Interviewer: The binder covers a mostly helical surface of a putative PIN family toxin from Cyanobacteriota, a hydrophobic patch edged with charges.

The target is MMSKLRVILDTNVLISGLLSRSSIPQQVFDYVISSAILLMSEPTNAELERVLAKPKFDKYISLERRIKFFASITNRAELVAIDSSIDICRDPNDNKFLDLAISGKSDYIITGDNDLLVLHPFREVSILSPQDYLSLIHA

The starting minibinder is DLLEEALEEVFEELEELPEDLKGKGVFLFALLKFLRKFRAKNPNIPQEKLAKAFRVASEAFIAKFRENPDIDDIDELVDAGEEKVEEFLNQ

The two are predicted to dock like this:
């Protein structure tokens, strides 16, 4: 019997999964929600809320569907209190995912962002693309 | 999922409001912001209580809307909802 893995999906992976059915990001999202523990923090929730509120999505996904998506994450994710202050990313906005990974004892960060991917492995955390993660869980 | 059920009920109530209300988008943005802020303030709240608190906030939003159909201040709605939820949680 194995404990569930602890997984972070960056904001763009979450948005890509919402926008594109049967996409690799959507398959990763579905797997994580059903078979792993999705981690969020207040800073990553705040970023998701800001992105979901952007008008550019109005023509692709209704605001009601974006709110339902946020509510499902709010209900299902473990909200981790941040107790670190990591400052190593080239883009400082990405440091919040490293803080979450350390404070939440994450196994994975799933991201398409090269500024995060180049840090793999980060301590005991694996940083993988959605495609590489999906290949791993299908093995 | 009790929160998803509460959300569907709110969307049904919103659809029953007059179709030409200018503030429907403001209502929805307020709802999104409220969900984030409320969960941040209440990280360990049981799902049943979260869903009830959400319904309380939504009724406050609707009351503000009926009072002022042209409301365009997201934070005015969020503040009204948070005030009513604080009263609910302190009972």
């Amino acid at each position: 019997m194995m404990s569930k893995l602890r997984v972070i999906l960056d904001t763009n992976v979450l948005i890509s999964g919402l926008l594109s059915r049967s996409s690799i990001p959507q398959q990763v999202f579905d797997y994580v929600i059903s078979s792993a523990i999705l981690l969020m923090s207040e800073p990553t929730n705040a970023e998701l809320e800001r992105v979901l509120a952007k008008p550019k999505f109005d023509k692709y996904i209704s605001l009601e569907r974006r709110i339902k998506f946020f509510a499902s994450i709010t209900n299902r994710a473990e909200l981790v209190a941040i107790d670190s202050s990591i400052d190593i990313c080239r883009d400082p906005n990405d440091n919040k995912f490293l803080d979450l990974a350390i404070s939440g004892k994450s196994d994975y960060i799933i991201t398409g962002d090269n500024d995060l991917l180049v840090l793999h492995p980060f301590r005991e955390v694996s940083i993988l693309s959605p495609q590489d993660y999906l290949s791993l869980i299908h093995a | 999922d009790l929160l998803e059920e509460a959300l569907e009920e709110v969307f049904e109530e919103l659809e029953e409001l007059p179709e030409d209300l200018k503030g429907k988008g403001v209502f929805l943005f307020a709802l999104l912001k409220f969900l984030r802020k409320f969960r941040a303030k209440n990280p360990n709240i049981p799902q049943e209580k979260l869903a009830k608190a959400f319904r309380v906030a939504s009724e406050a939003f609707i009351a503000k809307f009926r009072e002022n159909p042209d409301i365009d201040d997201i934070d005015e709605l969020v503040d009204a909802g948070e005030e009513k939820v604080e009263e609910f949680l302190n009972q």

How do they meet?

Designer: The binder's first two helices lie across the target's Ala53, Leu63, Ile67, Phe70 and Ala71, with target Glu42, Glu49, Glu64 and Lys68 around the edge. All structures and binding effects here are computed, not measured.

Interviewer: What does L17M do, in a binder loop?

Designer: It is predicted to be helpful, and becomes the running best. Neither leucine nor methionine keeps steady contact with the target, so the interface doesn't explain the gain.

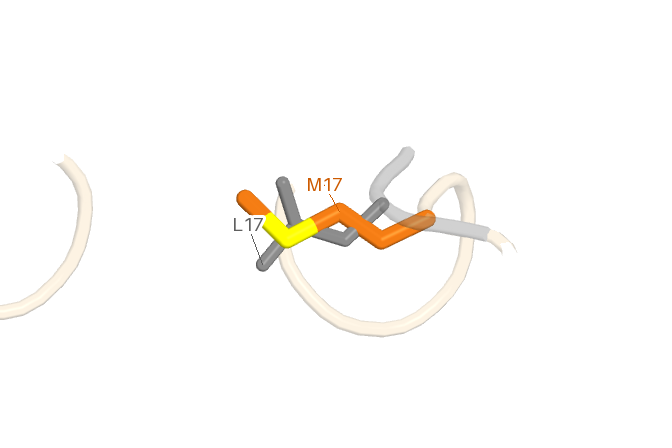
L17M has no target residue near enough to draw; close-ups show old side chains in gray, new ones in orange and target residues in blue. Each close-up shows one of several predicted models, with close polar atoms joined by dashes; the text follows the consensus of the predictions, so the two can differ.

Interviewer: And L28K+R39K, in helix 2?

Designer: The pair is predicted to be very helpful, and is carried forward. Lys28 keeps leucine's contacts with target Leu63, Glu64 and Ile67 and adds a salt bridge to Glu64. Lys39 still rests on target Thr74 and Leu79, keeping arginine's backbone hydrogen bond to Thr74 but losing the one to Ala77. The new bridge is a plausible cause, though neither change is isolated.

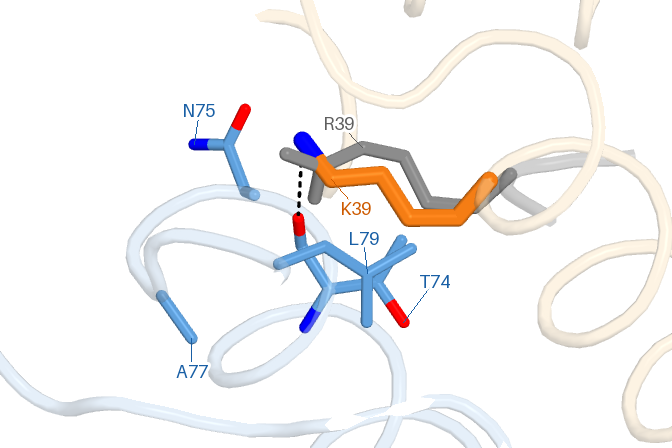
R39K beside target Thr74, Asn75, Ala77 and Leu79.

Interviewer: What about L32A+R36Y?

Designer: That is predicted to be very harmful, with no reliable placement on the target. In the running best, Leu32 touches target Glu49, Ala53, Ile67 and Phe70, while Arg36 forms salt bridges with target Glu42 and Glu49. Alanine probably leaves a hollow, and tyrosine has no positive charge.

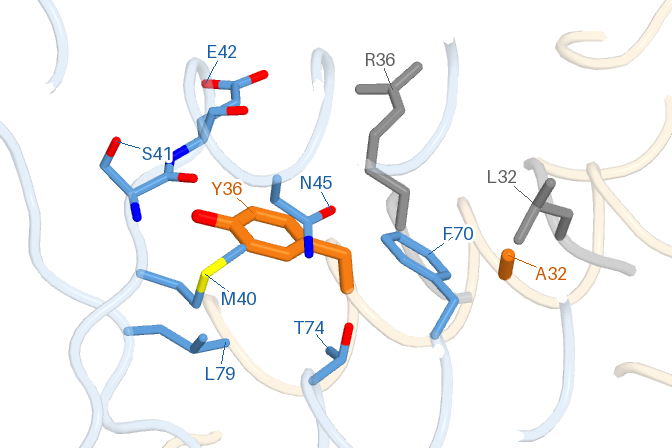
L32A+R36Y near target Glu42, Asn45 and Phe70.

Interviewer: How does F11Y+L32P+L35K+R36N fare?

Designer: It too is predicted to be very harmful, and its docking is uncertain. Phe11, in helix 1, normally lies against target Glu64, Ile67 and Lys68, and Leu35 against target Phe70 and Ala71. Both gain polar groups, proline can break helix 2, and asparagine removes Arg36's charge. Any of these could contribute.

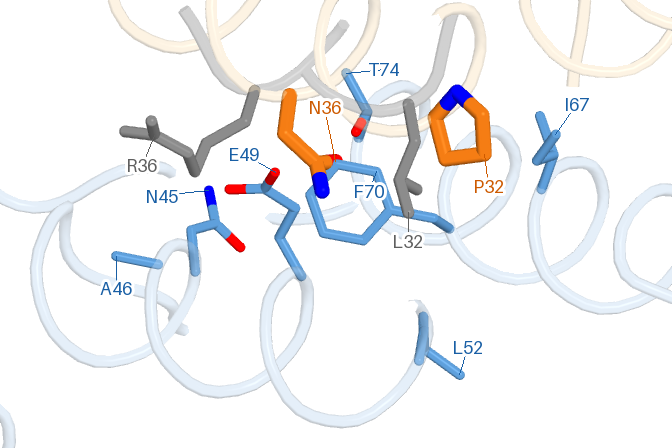
L32P+R36N laid onto the earlier pose, near target Glu49, Ile67 and Phe70.

Interviewer: And R36F alone?

Designer: The change is predicted to be strongly harmful, leaving no dependable binding position. Besides its two salt bridges, arginine contacts target Asn45, Ala46 and Phe70. A ring could cover that surface but cannot pair with the glutamates, which this design seems to need.

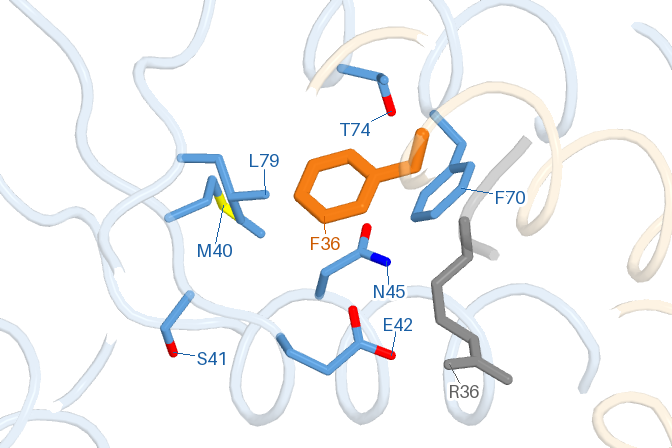
R36F near target Glu42, Asn45 and Phe70.

Interviewer: What comes of K28A+F29L+K39E?

Designer: The set is predicted to be very harmful, and the binder's position is unresolved. Alanine gives up Lys28's bridge to target Glu64, leucine shrinks the side chain covering target Ala53 and Leu63, and glutamate cannot donate Lys39's hydrogen bond to target Thr74. Their effects can't be separated.

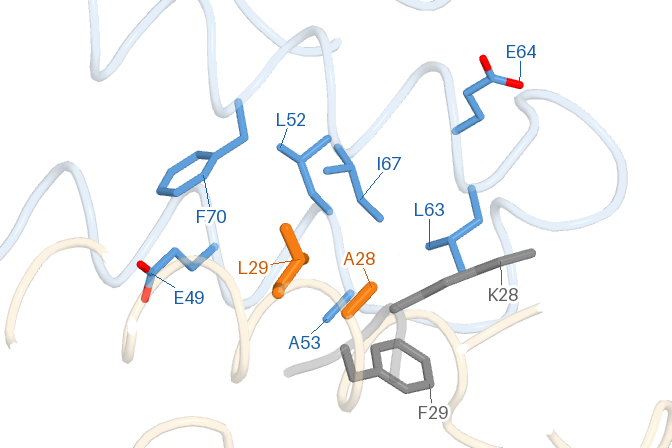
K28A+F29L near target Ala53, Leu63, Glu64 and Ile67.

Interviewer: And L7F+F29G+L35G+R36E?

Designer: These are predicted to be severely harmful, with no credible complex. Leu7, in helix 1 against target Ile67 and Lys68, grows bulkier. The glycines remove two hydrophobic contacts and may loosen helix 2, while Glu36 would face the target glutamates that arginine attracts.

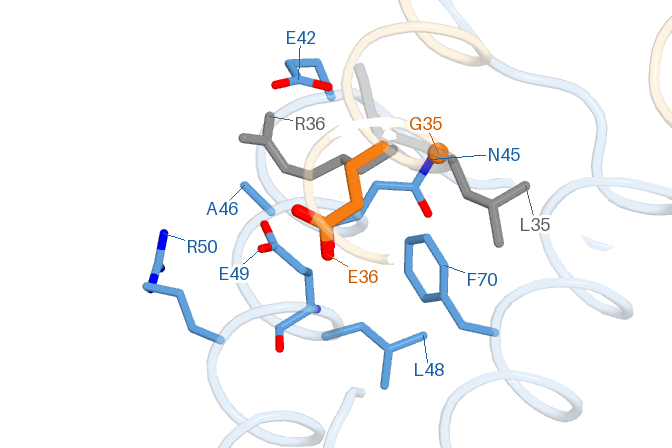
L35G+R36E laid onto the earlier pose, near target Glu42, Glu49 and Phe70.

Interviewer: What about L7F+E8D+F11Y+K39R?

Designer: This design is predicted to be very harmful, and finds no clear seat. Arg39 merely restores the starting residue beside target Thr74, so I suspect helix 1. There, three neighbours of target Lys68 change together, including its salt-bridge partner, binder Glu8.

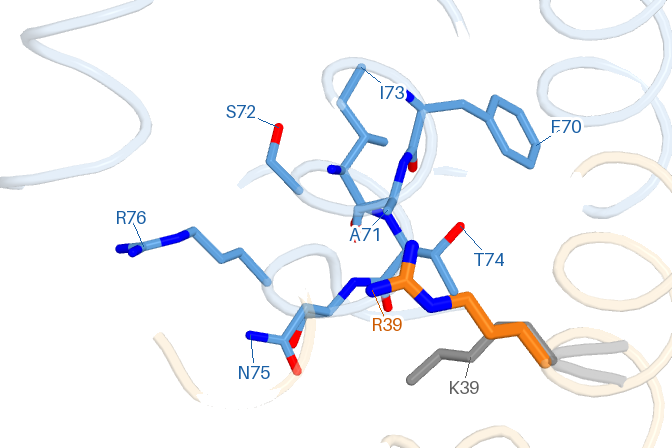
K39R laid onto the earlier pose, near target Thr74 and Asn75.

Interviewer: And F11Y+L35V?

Designer: Though chemically modest, the pair is predicted to be very harmful, with docking again in doubt. Tyrosine adds a hydroxyl near target Ile67, and valine, shorter and less suited to helices, may not reach target Phe70 and Ala71. Every design so far with Tyr11 fares badly, but always alongside other changes.

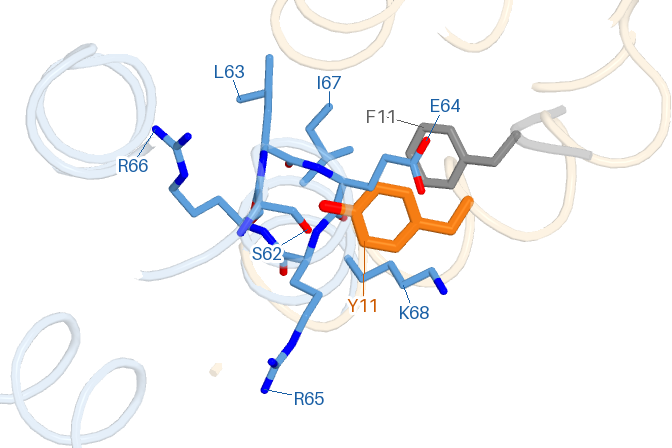
F11Y laid onto the earlier pose, near target Glu64, Ile67 and Lys68.

Interviewer: How about F11V+K33R?

Designer: The combination is predicted to be strongly harmful. Val11 touches only target Glu64, losing Ile67 and Lys68. In helix 2, Arg33 forms a salt bridge with target Glu49, which lysine only grazes. Elsewhere, binder Leu3, Leu32 and Lys39 lose links to target Asn75, Ala53 and the Thr74 backbone, respectively. The missing ring probably outweighs the new bridge.

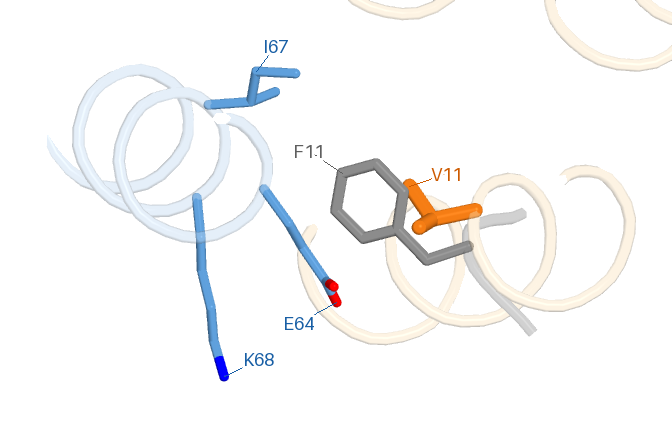
F11V beside target Glu64, Ile67 and Lys68.

Interviewer: What does E8M+K28E+L35F do?

Designer: It is predicted to be very harmful, yielding no trustworthy arrangement. Methionine removes the bridge to target Lys68, Glu28 would put like charges together at target Glu64, and phenylalanine may crowd target Phe70 and Ala71, where leucine fits.

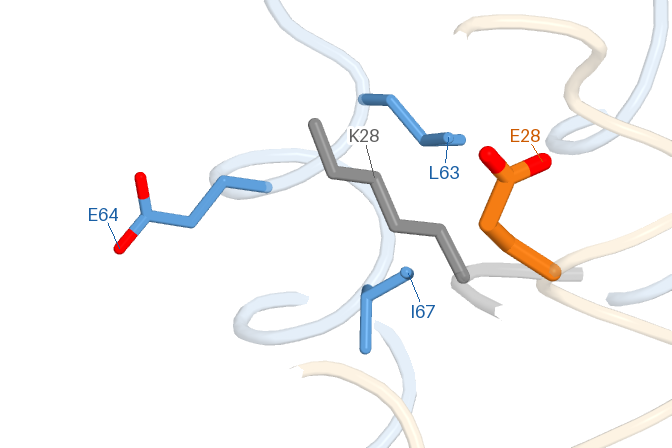
K28E beside target Leu63, Glu64 and Ile67.

Interviewer: And E8L+F29I+R36K+L50N?

Designer: Together they are predicted to be very harmful, and placement is unreliable. The bridge to target Lys68 goes again, isoleucine reshapes the contact with target Ala53 and Leu63, and lysine keeps Arg36's charge with less reach. Binder Leu50, in helix 3, only brushes target Thr74 and Asn75, so asparagine there might matter more to the fold.

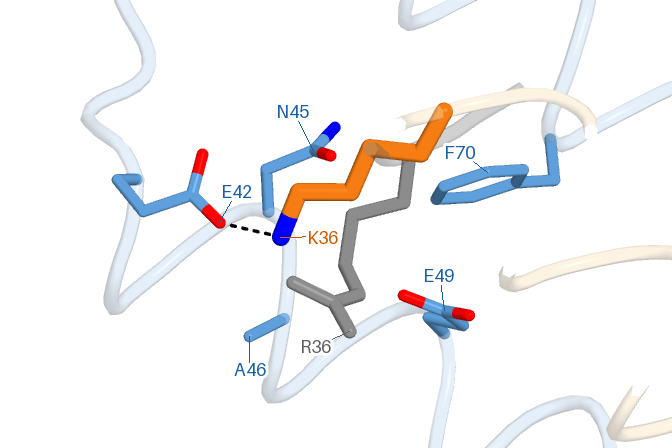
R36K near target Glu42, Glu49 and Phe70.

Interviewer: What about E8D+F27V+K33R?

Designer: This set is predicted to be helpful, and becomes the running best. Asp8 preserves the bridge to target Lys68, Arg33 again bridges to target Glu49, and position 27 in helix 2 has no steady target contact either way. Binder Glu4 now touches Lys68, while binder Leu3 leaves target Asn75. Arg33 may drive the gain, and its presence here points to Val11 as the earlier problem.

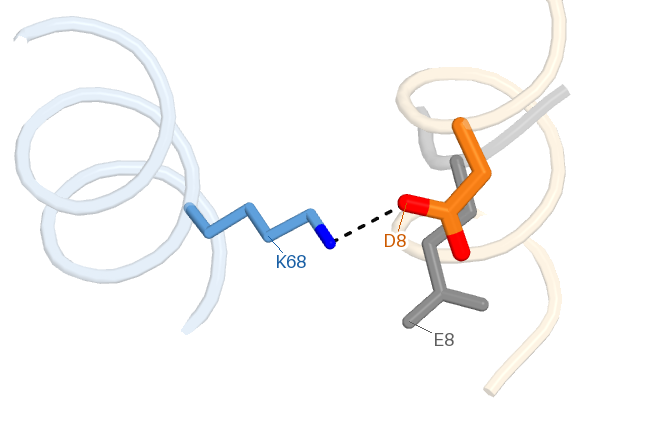
E8D beside target Lys68.

Interviewer: And D1E+L3A+E4Q+L32I?

Designer: That is predicted to be very harmful, with no settled docking. Three changes disturb the binder's N-terminal end, where Asp1 hydrogen-bonds to target Asn75, Leu3 covers target Ala71 and Glu4 meets target Lys68. Isoleucine also branches closer to the backbone than Leu32, and may fit less well against target Ile67 and Phe70.

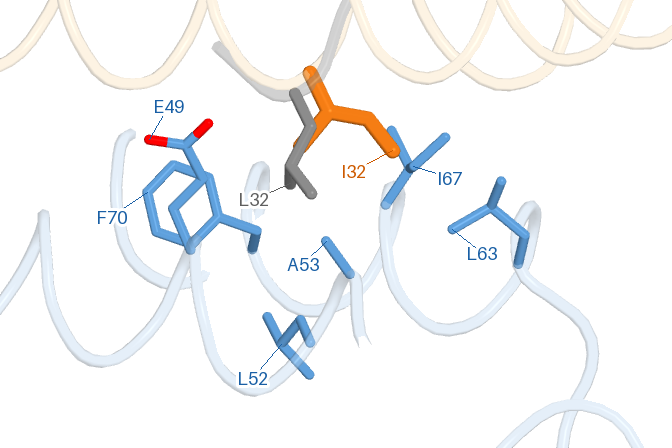
L32I laid onto the earlier pose, near target Ala53, Ile67 and Phe70.

Interviewer: What does E4D do by itself?

Designer: It is predicted to be harmless but no real advance, so the running best stands. Aspartate keeps the contact with target Lys68 and adds a salt bridge. Binder Asp8 already pairs with that lysine, so a second partner may add little.

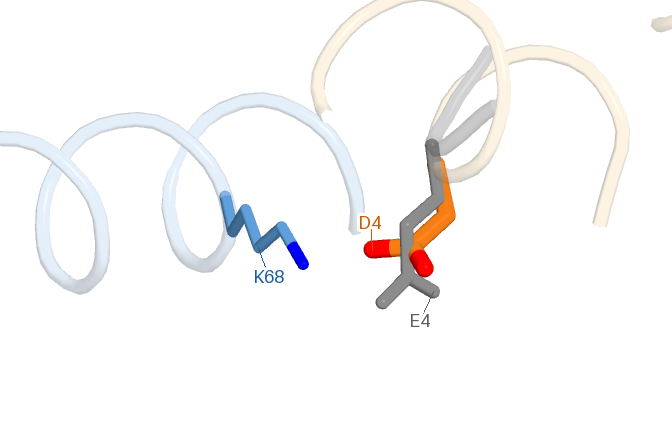
E4D beside target Lys68.

Interviewer: And F29L+R36F+K49L+A80L?

Designer: The design is predicted to be helpful, and takes over as the running best. Leu29 retains target Ala53 and Leu63. Phe36 loses both salt bridges but lies against target Glu42, Asn45, Ala46, Glu49 and Phe70. Binder Leu49 and Leu80, in helices 3 and 4, have no steady target contact, like their predecessors. Binder Leu32 gains target Leu52 and Leu3 regains target Asn75, while Glu4, Lys28 and Arg33 each shed a packing contact.

R36F is predicted to be harmful alone in the earlier design, so context matters. Perhaps Arg33 now satisfies target Glu49, or the new leucines adjust the fold.

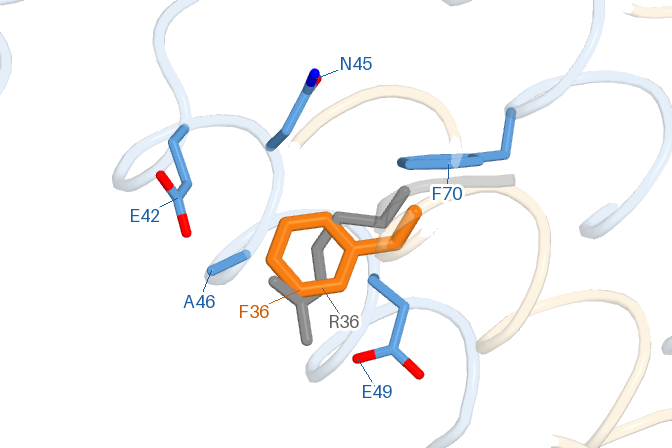
R36F beside target Glu42, Asn45, Ala46, Glu49 and Phe70.

Interviewer: What about E4Q+L29F+L32V+L50K?

Designer: It is predicted to be very harmful, and the binder shifts. Phe29 spreads onto target Glu49, Ile67 and Phe70, while Val32 keeps only Phe70 of leucine's partners and moves to target Ala71 and Thr74. Gln4 trades a faint touch on target Lys68 for a hydrogen bond to Asn75, and Lys50 has no steady contact. Binder Asp8 loses its bridge, and binder Glu15 approaches the like-charged target Glu64. Shrinking position 32 beside a larger 29 may cause the slide.

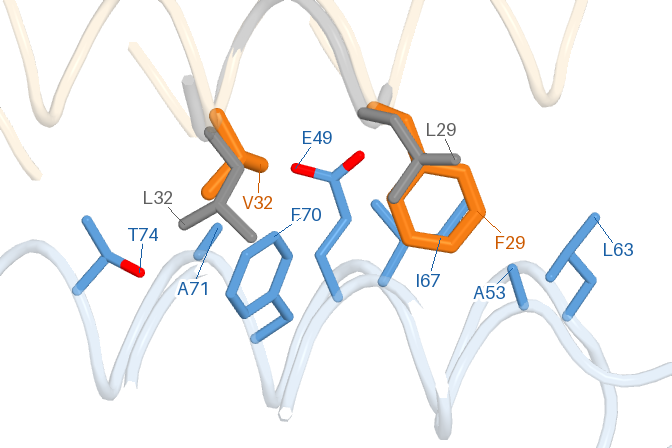
L29F+L32V, with the old binder laid onto the new pose, near target Ala53, Ile67, Phe70 and Ala71.

Interviewer: Which design is best overall?

Designer: The one carrying L17M, L28K+R39K, E8D+F27V+K33R and F29L+R36F+K49L+A80L. It is predicted to be far better than the start, with a confidently modelled interface.

Its sequence is DLLEEALDEVFEELEEMPEDLKGKGVVKLALLRFLFKFKAKNPNIPQELLAKAFRVASEAFIAKFRENPDIDDIDELVDLGEEKVEEFLNQ

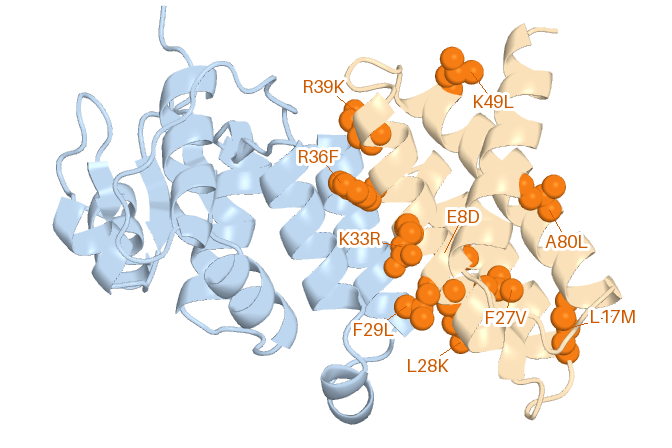
The final complex, with the target pale blue, the binder pale orange and side chains that differ from the start as orange spheres.

Interviewer: So what does this target want from a binder?

Designer: The predictions favor a hydrophobic centre, with binder Phe11, Leu32 and Leu35 over the target's Ile67, Phe70 and Ala71, flanked by binder Leu3, Leu7 and leucine or phenylalanine at 29. Around it they favor complementary charges: an acid at 8 for target Lys68, Lys28 for target Glu64 and Arg33 for target Glu49. Binder Lys39 lies on target Thr74 and Leu79, while binder Asp1 and Gln47 hydrogen-bond to target Asn75. Position 36 suits arginine, or phenylalanine in the final design's setting.

They disfavor smaller or more polar central residues, proline or glycine in helix 2, and acids facing the target's glutamates, though most of that evidence comes from combined changes.